Q: What is the target, and where is the site?

A: It is orotate phosphoribosyltransferase, an enzyme of pyrimidine synthesis, from the Bacteroidota/Chlorobiota group. The site spans several helices, neighboring loops and a stretch of strand.

Q: The target sequence is: MKSNELLYELLKINSIKIQIKKPFTWASGWKSPIYFDNRVSLSYPYIRSEIKEHLSNLINKKYKNVDVIAGVATAGIPQSALVADMLKKPLIYVRSKPKSHGMKNMIEGKLEENKKIILIEDLISTGGSSIKAVDALREKSTDILCVISIFSYGFSISERNFEDAKCKSESLFDYDDLISVALDNKFINNDDADSLREWRIDPEKWGEKFT

The starting antibody Fv is: VH: QVQLQESGAELVRPGASVKLSCKASGYTFSLAPINWVKQRPGQGLEWIGNILSAFGLINYNQKFKDKATLTVDKSSNTAYIQLSSPTSEDSAVYYCTRTYKYFTYWGQGTTLTVSA VL: DIQLTQSPALMSASPGEKVTMTCSASSSKYPMYWYQQKPRSSPKPWIYLTSNLASGVPARFSGSGSGTSYSLTISSMEAEDAATYYCQQRRIDSTTFGGGTKLELK

In silico complex, binder last:
């Protein structure tokens, strides 16, 4: 399945939703035309397998020297396990908080020093959860080759955060891919596409028309 | 171009809560964190914390966790820092800063004096 | 926890001298940012991402480093370079400044 076909399937199963006229409200109170829940895709075996294959192919093409696959808990764990099995690589995952007091053991599984790691994430918005996981792994003197996500919004704050961390990130799909696929398959029209582009630039101003 | 306009100098009695403001204009306010930095006379820069309002994210330096409260009024693009129970140790210049890409824009600073 | 140690805390240089100041990170390998501050003024961005000069910064300035050791260098001191210089590193949920290096004109 081609990348644009896979992204279209995610729209069809409501793993990604676009609602411009009645936008979603984030916990912060912000209005968003996008809702992302890739956990929905786990219940669709063919789509789940296509995601696994796209992630695995990206790793084989660009990061063949990987030693360990790591998942960011919790949403990143299922696909990281599938990818690790397909690539015949060890799997670990990184908790959002330490298992016990002392902030030291965020890593589940066995990890040796000096290993090359690909970290799999579900979604990148600010990059915060991914970079915290990177910091935890780096305490073991490991080399994080890349953080690979299924989807990224492409916010400038995320780009700066990854640069500040000296950490590469890549995604199967980004916000521009989403707009293009949604437009080509008539989920949205050109005015909708312009509205979506405005949201990423200034979500607060975009949201003012709904308050 | 990003501009940060801070409130004017304040003179307060010990224990009297104080709230300093920082009004932002220019690029997107909500997608850039607003930081607060303290500088006592003749001393270096201390980071107090930041707020990224679009994502509901607030971070504090542990030293200031019980001293400072950061808020944002989205309608006026104004960030606030409230200092609880001020003492002479809180007498300083307070800067707000905003980072856009690699550049950090600094407000002019607000001088807070806590009288004896 | 990020700790940044700047050295020296105070230094003097005559016009034309080469100046080098350092900033050591305790446990981080993040890029370094540098700021110049003159009396009664806000800090100004000076160097970003370890080695890039901010807009308007004279070419006599340079930044270098990797891992835990970073430096700011002035190839030939000028009177206007007298200031206090601060290093900074950013983490996703925190920011730390060094203690500063005050550079005086001799």
């Amino acid at each position: 399945m081609k990348s644009n076909e896979l992204l279209y399937e995610l729209l069809k199963i409501n793993s990604i939703k676009i609602q411009i006229k009645k936008p979603f409200t984030w916990a912060s109170g912000w209005k968003s035309p996008i809702y992302f829940d890739n956990r929905v895709s786990l219940s669709y075996p063919y789509i789940r397998s296509e995601i696994k294959e796209h992630l695995s192919n990206l790793i084989n093409k660009k990061y063949k020297n990987v030693d360990v696959i790591a998942g960011v808990a919790t949403a990143g764990i299922p696909q990281s396990a599938l990818v690790a099995d397909m690539l015949k690589k060890p799997l670990i995952y990184v908790r959002s908080k330490p298992k016990s007091h002392g902030m030291k053991n965020m890593i589940e599984g066995k990890l040796e020093e000096n290993k090359k790691i690909i970290l799999i994430e579900d979604l990148i918005s600010t990059g915060g959860s991914s970079i915290k996981a990177v910091d935890a792994l780096r305490e073991k003197s490991t080399d994080i080759l890349c953080v690979i996500s299924i989807f990224s919004y492409g916010f400038s704050i995320s780009e700066r955060n990854f640069e500040d961390a000296k950490c590469k990130s890549e995604s199967l799909f980004d916000y521009d891919d989403l707009i293009s696929v949604a437009l080509d398959n008539k989920f949205i029209n050109n005015d909708d596409a312009d509205s979506l582009r405005e949201w990423r630039i200034d979500p607060e101003k975009w949201g003012e028309k709904f308050t | 171009q990003v501009q940060l306009q801070e409130s004017g100098a304040e003179l307060v009695r010990p224990g009297a809560s104080v709230k300093l403001s920082c009004k932002a204009s220019g690029y997107t306010f909500s997608l850039a964190p607003i930081n607060w930095v303290k500088q006592r006379p003749g001393q270096g820069l201390e980071w107090i914390g930041n707020i990224l309002s679009a994502f509901g994210l607030i971070n504090y330096n542990q030293k200031f966790k019980d001293k400072a409260t950061l808020t944002v009024d989205k309608s006026s693009n104004t960030a606030y820092i409230q200092l609880s129970s001020p003492t002479s140790e809180d007498s300083a210049v307070y800067y707000c800063t905003r980072t856009y890409k690699y550049f950090t824009y600094w407000g002019q600073g607000t001088t807070l004096t806590v009288s004896a | 926890d990020i700790q940044l140690t700047q050295s020296p805390a105070l230094m003097s240089a005559s016009p034309g001298e080469k100046v080098t100041m350092t900033c050591s990170a305790s446990s981080s390998k993040y890029p370094m940012y540098w700021y110049q501050q003159k009396p009664r003024s806000s800090p100004k961005p000076w160097i970003y991402l370890t080695s890039n000069l901010a807009s308007g910064v004279p070419a006599r300035f340079s930044g270098s480093g990797s891992g835990t050791s970073y430096s700011l260098t002035i190839s030939s001191m000028e009177a206007e370079d007298a200031a206090t210089y601060y290093c900074q590193q950013r983490r996703i949920d925190s920011t730390t400044f060094g203690g500063g290096t005050k550079l005086e004109l001799k």

How should I read the results?

A: All structures and binding effects are computed, not measured, and may be mistaken. Numbering runs sequentially along each chain. Antibody residues are marked heavy or light; the rest are the target's. Each candidate is built on and compared with the reference, the best design so far.

Q: What do heavy phenylalanine 55 to threonine and light proline 31 to arginine do?

A: The candidate ranks worse. In the reference, heavy Phe55 in CDR-H2 rests against Trp26, Thr126 and Phe155, and light Pro31 in CDR-L1 against Asp164 and Lys166. The candidate has no reliable pose, though threonine plausibly covers too little of that aromatic patch.

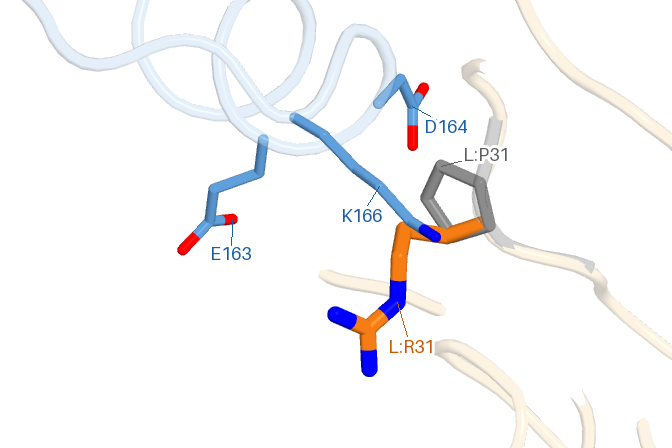
Light proline 31 to arginine, overlaid on the earlier pose near Glu163, Asp164 and Lys166, with the old side chain gray, the new orange and target residues blue. The close-ups each come from a single predicted structure, whose polar contacts are dashed; the discussion ignores those that don't recur across predictions.

Q: And heavy serine 30 to histidine, heavy phenylalanine 55 to tryptophan and light proline 31 to glutamate?

A: These are predicted to impair binding. Heavy Ser30 in CDR-H1 starts against Glu204. The new contacts are uncertain, but tryptophan could crowd the aromatic patch, and glutamate could repel Asp164.

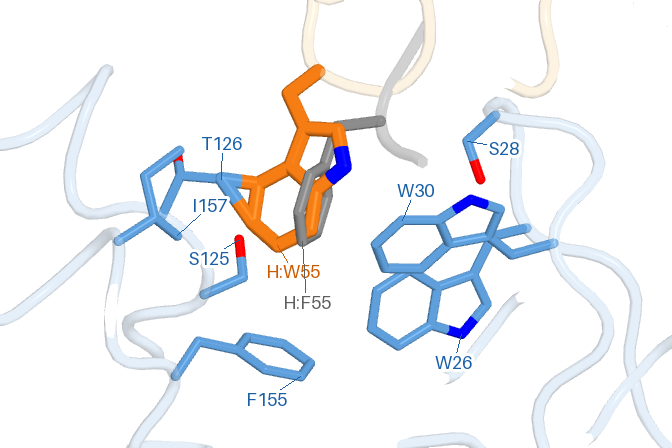
Heavy phenylalanine 55 to tryptophan, near Trp26, Thr126 and Phe155.

Q: How about heavy glycine 56 to tyrosine, light tyrosine 30 to glutamine and light leucine 49 to arginine?

A: The calculation disfavors them. Heavy Gly56 and light Leu49 only graze Ser28 and Asp164, respectively, while light Tyr30 hydrogen-bonds to Asp135 and lies against Ala165. Losing that ring may matter, but no dependable pose emerges.

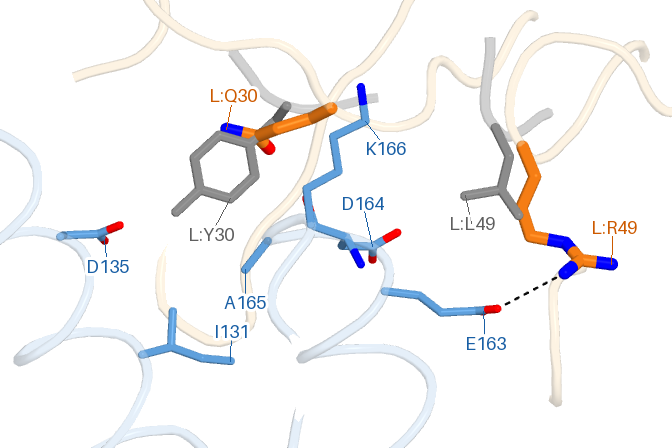
Light tyrosine 30 to glutamine and light leucine 49 to arginine, near Asp135, Asp164 and Ala165.

Q: What about heavy proline 33 to isoleucine with heavy isoleucine 34 to valine, in CDR-H1?

A: The pair is computed to be unfavorable. Heavy Pro33 just brushes Ile157, and heavy Ile34 makes no lasting target contact. Those contacts explain little and the new pose is uncertain; proline may help shape the loop.

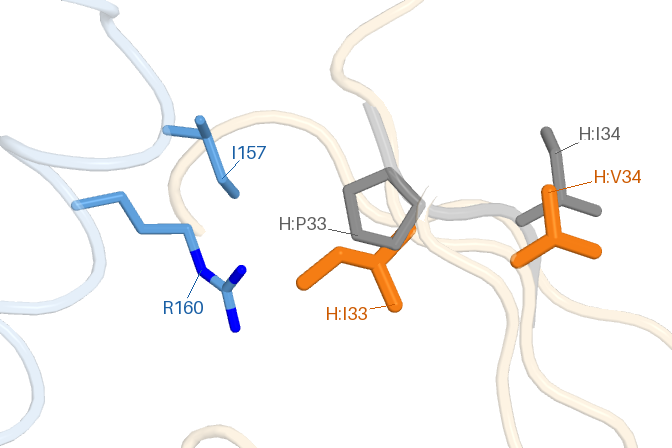
Heavy proline 33 to isoleucine and heavy isoleucine 34 to valine, with Ile157 and Arg160.

Q: And heavy leucine 31 to glycine with heavy serine 53 to aspartate?

A: This candidate ranks worse. Heavy Leu31 leans on Pro203, and heavy Ser53 skims Ser28 and Trp30. Glycine removes a side chain and may loosen CDR-H1, but without a trustworthy pose neither mutation can be singled out.

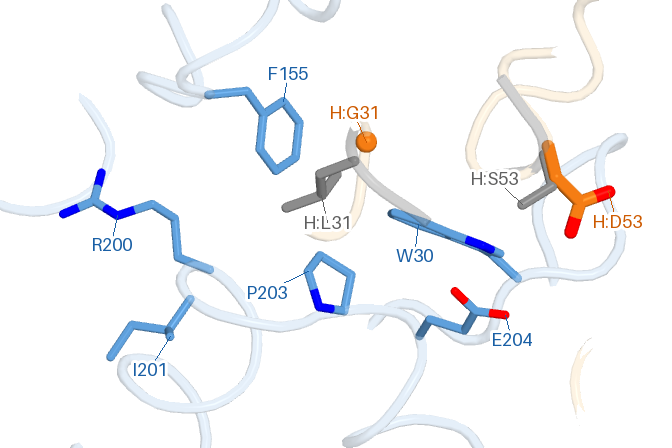
Heavy leucine 31 to glycine and heavy serine 53 to aspartate, near Trp30, Pro203 and Glu204.

Q: What happens with heavy leucine 52 to tyrosine and light tyrosine 30 to tryptophan?

A: They are predicted to be deleterious. Heavy Leu52 lightly touches Thr126 and Ile157. Both mutations add bulk, and light position 30 gives up the hydroxyl suited to Asp135. The resulting placement is unresolved, so the starting design remains the reference.

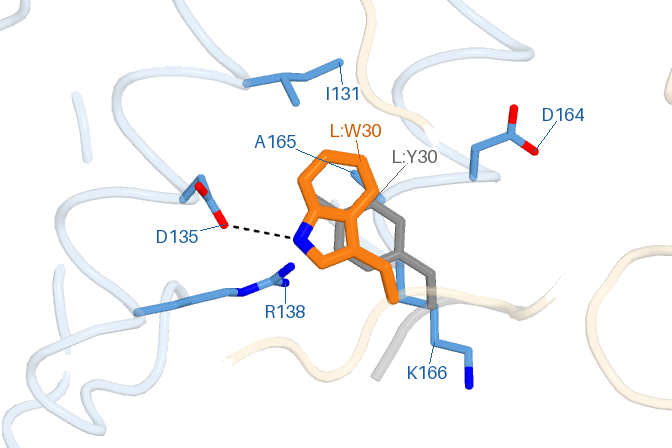
Light tyrosine 30 to tryptophan, near Asp135, Arg138 and Ala165.

Q: How do heavy serine 53 to aspartate, heavy leucine 57 to isoleucine and heavy tyrosine 102 to histidine fare?

A: They rank far better, and all enter the reference. Heavy Asp53 still only skims Ser28 and Trp30, and heavy Ile57 skims Thr126. In CDR-H3, heavy His102 keeps the tyrosine's hydrogen bond to Glu163 without its packing. Elsewhere, heavy Ser30 gains a hydrogen bond to Asp202, and light Leu49 settles against Glu163. Such modest shifts hardly explain so large a gain.

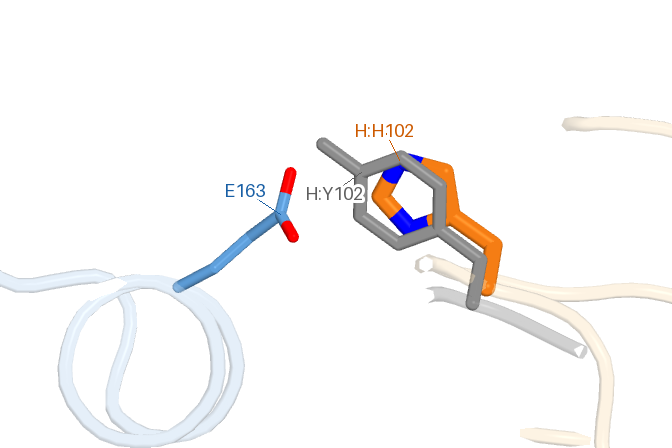
Heavy tyrosine 102 to histidine, beside Glu163.

Q: What of heavy leucine 31 to tyrosine, heavy threonine 99 to serine and light isoleucine 92 to lysine?

A: The calculation strongly disfavors them, and gives no reliable pose. In the reference, heavy Leu31 contacts Trp30, Phe155 and Pro203, and heavy Thr99 meets Arg160. Light Ile92 in CDR-L3 nestles among Gly128, Ile131, Lys132 and Asn161, where lysine could bury a charge beside another positive one.

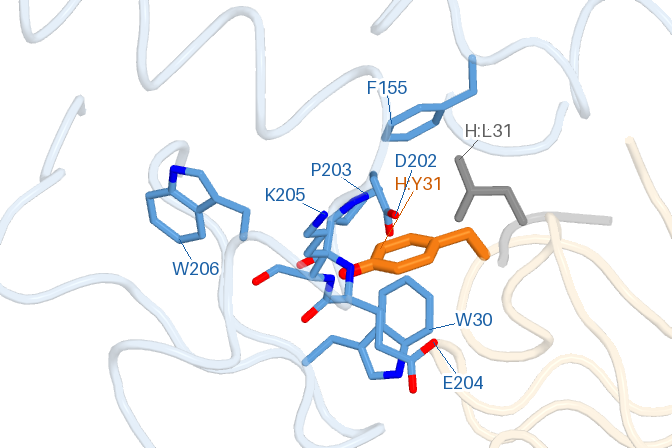
Heavy leucine 31 to tyrosine, overlaid on the earlier pose near Trp30, Phe155 and Pro203.

Q: And heavy phenylalanine 55 to tyrosine with light isoleucine 92 to methionine?

A: These are predicted to impair binding greatly. One adds a hydroxyl at the patch around Trp26 and Phe155; the other puts a flexible side chain in place of a branched one near Ile131. Both spots may demand a close fit, though the new contacts are unknown.

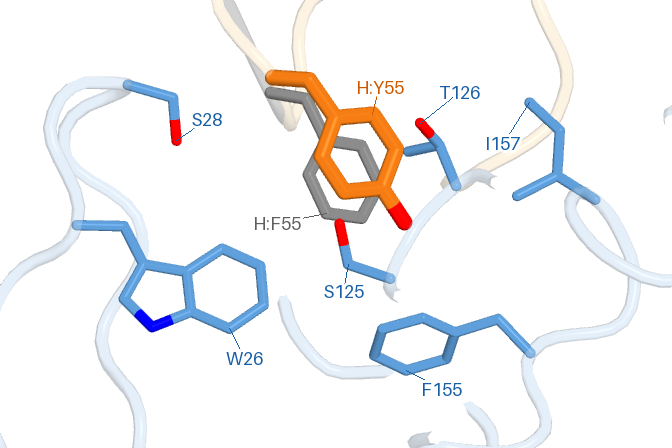
Heavy phenylalanine 55 to tyrosine, near Trp26, Thr126 and Phe155.

Q: What about heavy leucine 31 to aspartate and light proline 31 to asparagine?

A: The pair is predicted to improve binding and is carried forward. Heavy Asp31 trades the leucine's hydrophobic contacts for hydrogen bonds to the Ser156 side chain and the backbone of Ser156 and Ile157. These residues begin a helix, where exposed backbone NH groups suit a carboxylate. Light Asn31 keeps the proline's contacts and adds a hydrogen bond to the Glu163 backbone, plus a backbone-to-backbone bond with Asp164.

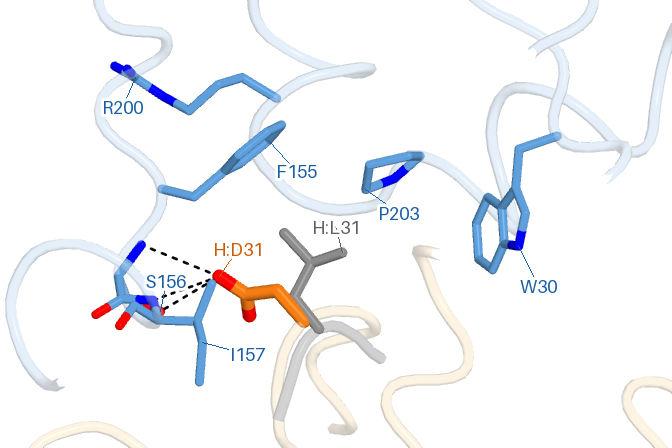
Heavy leucine 31 to aspartate, near Phe155, Ser156 and Ile157.

Q: And heavy aspartate 31 to leucine, light lysine 29 to valine and light asparagine 31 to alanine?

A: They are predicted to be neutral, so the reference stands. Heavy Leu31 returns to Trp30, Phe155 and Pro203. Light Val29 loses the lysine's contact with Arg138, and light Ala31 loses the asparagine's hydrogen bonds. Light Tyr30 gains a hydrogen bond to Arg138, which may compensate. The lost bonds thus seem replaceable in this combination.

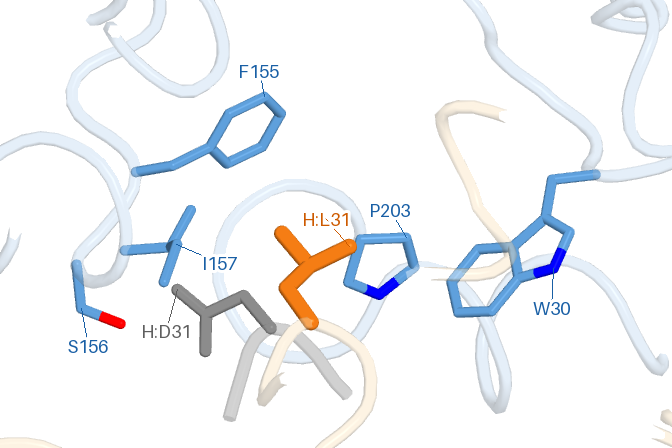
Heavy aspartate 31 to leucine, near Trp30, Ser156, Ile157 and Pro203.

Q: What do heavy alanine 54 to phenylalanine and heavy threonine 99 to glutamate do?

A: They are computed to be highly favorable, and this candidate becomes the reference. Where alanine meets only Trp30, heavy Phe54 reaches Trp26, Trp30, Phe155, Trp199 and Pro203, apparently filling an aromatic pocket. Its backbone hydrogen bond shifts from Trp30 to Ser28. Heavy Glu99 turns simple contact with Arg160 into a salt bridge. Either mutation, or both, could supply the gain.

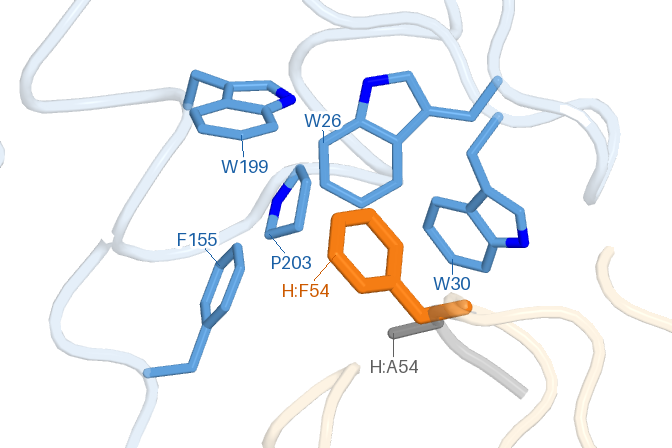
Heavy alanine 54 to phenylalanine, among Trp26, Trp30, Phe155, Trp199 and Pro203.

Q: How about light asparagine 31 to lysine with light arginine 90 to glutamate?

A: The candidate ranks worse. Light Lys31 keeps the backbone bond with Asp164 but loses the bond to Glu163. Light Arg90 in CDR-L3 sits near the like-charged Arg160, yet forms a salt bridge with Asp164, which light Glu90 only grazes. That bridge may be worth more than relieving the repulsion.

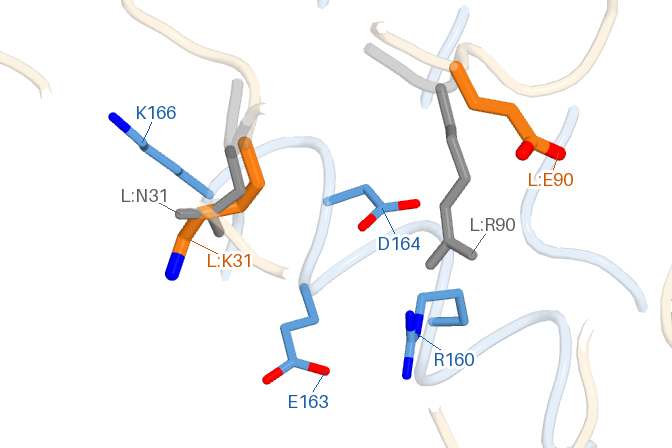
Light asparagine 31 to lysine and light arginine 90 to glutamate, near Arg160, Glu163 and Asp164.

Q: And heavy glutamate 99 to threonine with light asparagine 31 to glutamine?

A: These are disfavored by the calculation. Heavy Thr99 touches Arg160 without a salt bridge. The longer light Gln31 misses the Glu163 backbone, and light Tyr30 loses its hydrogen bond to Asp135. Any of these losses could contribute.

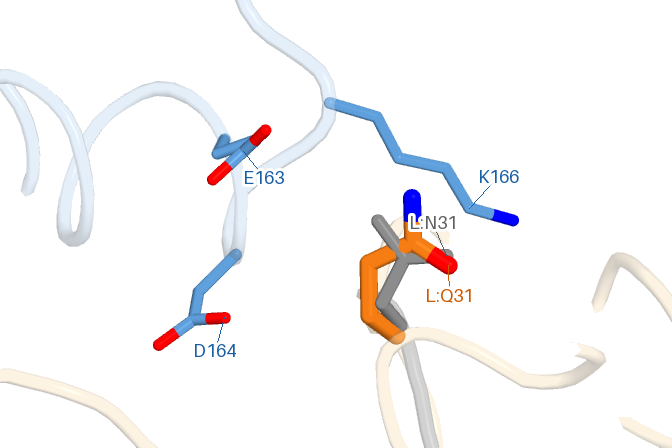
Light asparagine 31 to glutamine, near Glu163, Asp164 and Lys166.

Q: What happens with light tyrosine 30 to tryptophan, light tyrosine 33 to aspartate and light arginine 90 to tyrosine?

A: They rank far worse. Light Trp30 leaves Asp135 for Arg138 and Lys166. Light Asp33 gains a salt bridge with Arg160, but replaces a hydrogen bond to Asp164 with a like-charge approach. Light Tyr90 still contacts Arg160 and Asp164 but cannot form a salt bridge. Losing partners for both target aspartates probably outweighs the new bridge.

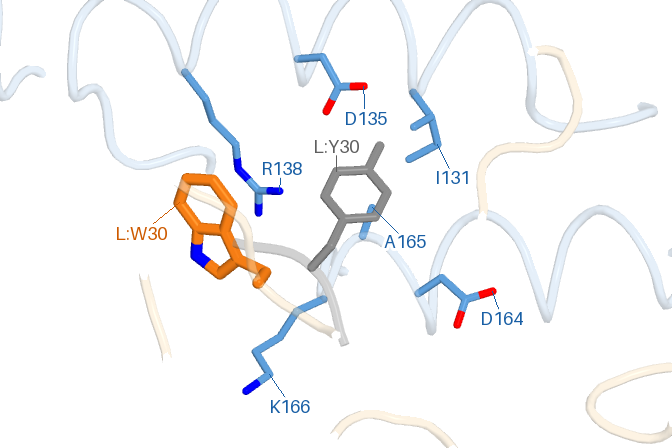
Light tyrosine 30 to tryptophan, near Asp135, Arg138 and Lys166.

Q: And heavy proline 33 to isoleucine, light lysine 29 to valine and light asparagine 31 to alanine?

A: They are predicted to be strongly deleterious. Heavy Ile33 rests on Ile157 as proline does, while the light mutations again shed the Arg138 contact and the hydrogen bonds to Glu163 and Asp164. That light pair also appears in the neutral candidate, so suspicion falls on losing proline's rigidity, although the surrounding mutations differ.

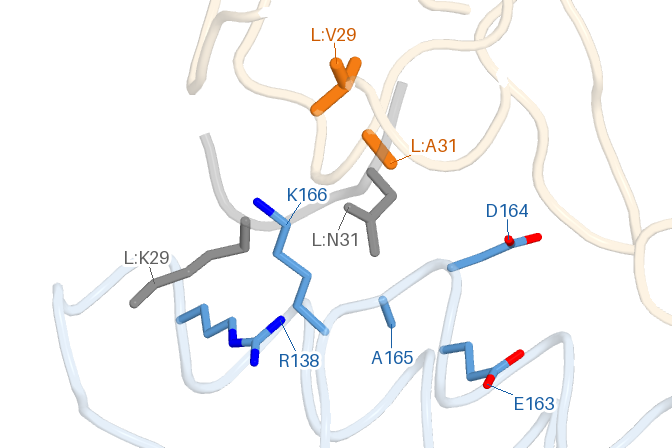
Light asparagine 31 to alanine and light lysine 29 to valine, near Arg138, Glu163 and Asp164.

Q: Which design is best overall?

A: The candidate that introduces heavy Phe54 and heavy Glu99, which also carries heavy Asp31, Asp53, Ile57 and His102, and light Asn31. It ranks far better than the start, with a confidently modelled interface.

Its sequence is: VH: QVQLQESGAELVRPGASVKLSCKASGYTFSDAPINWVKQRPGQGLEWIGNILDFFGIINYNQKFKDKATLTVDKSSNTAYIQLSSPTSEDSAVYYCTREYKHFTYWGQGTTLTVSA VL: DIQLTQSPALMSASPGEKVTMTCSASSSKYNMYWYQQKPRSSPKPWIYLTSNLASGVPARFSGSGSGTSYSLTISSMEAEDAATYYCQQRRIDSTTFGGGTKLELK

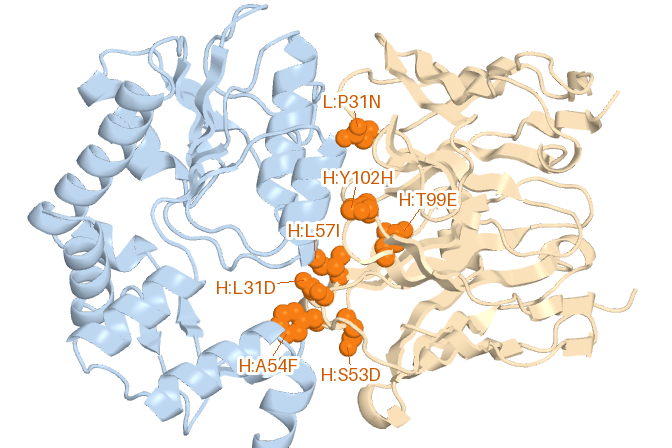
The whole final complex, with the target pale blue, the antibody pale orange and side chains that differ from the start as orange spheres.

Q: What does this target want from a binder?

A: The predictions favor phenylalanines at heavy 54 and 55 against the aromatic patch around Trp26 and Phe155, glutamate at heavy 99 for Arg160, and proline at heavy 33 beside Ile157. Aspartate at heavy 31 suits the helix start at Ser156, though leucine is tolerated in one combination.

On the light chain they favor Tyr30 for Asp135, Tyr33 and Arg90 for Asp164, Asn31 for the Glu163 and Asp164 backbone, and the branched, hydrophobic Ile92 against Ile131.

They disfavor candidates that resize heavy Phe55, replace heavy Pro33, light Tyr30 or light Ile92, or bring negative charge toward Asp164. Because every candidate combines mutations, each single-position preference remains an inference.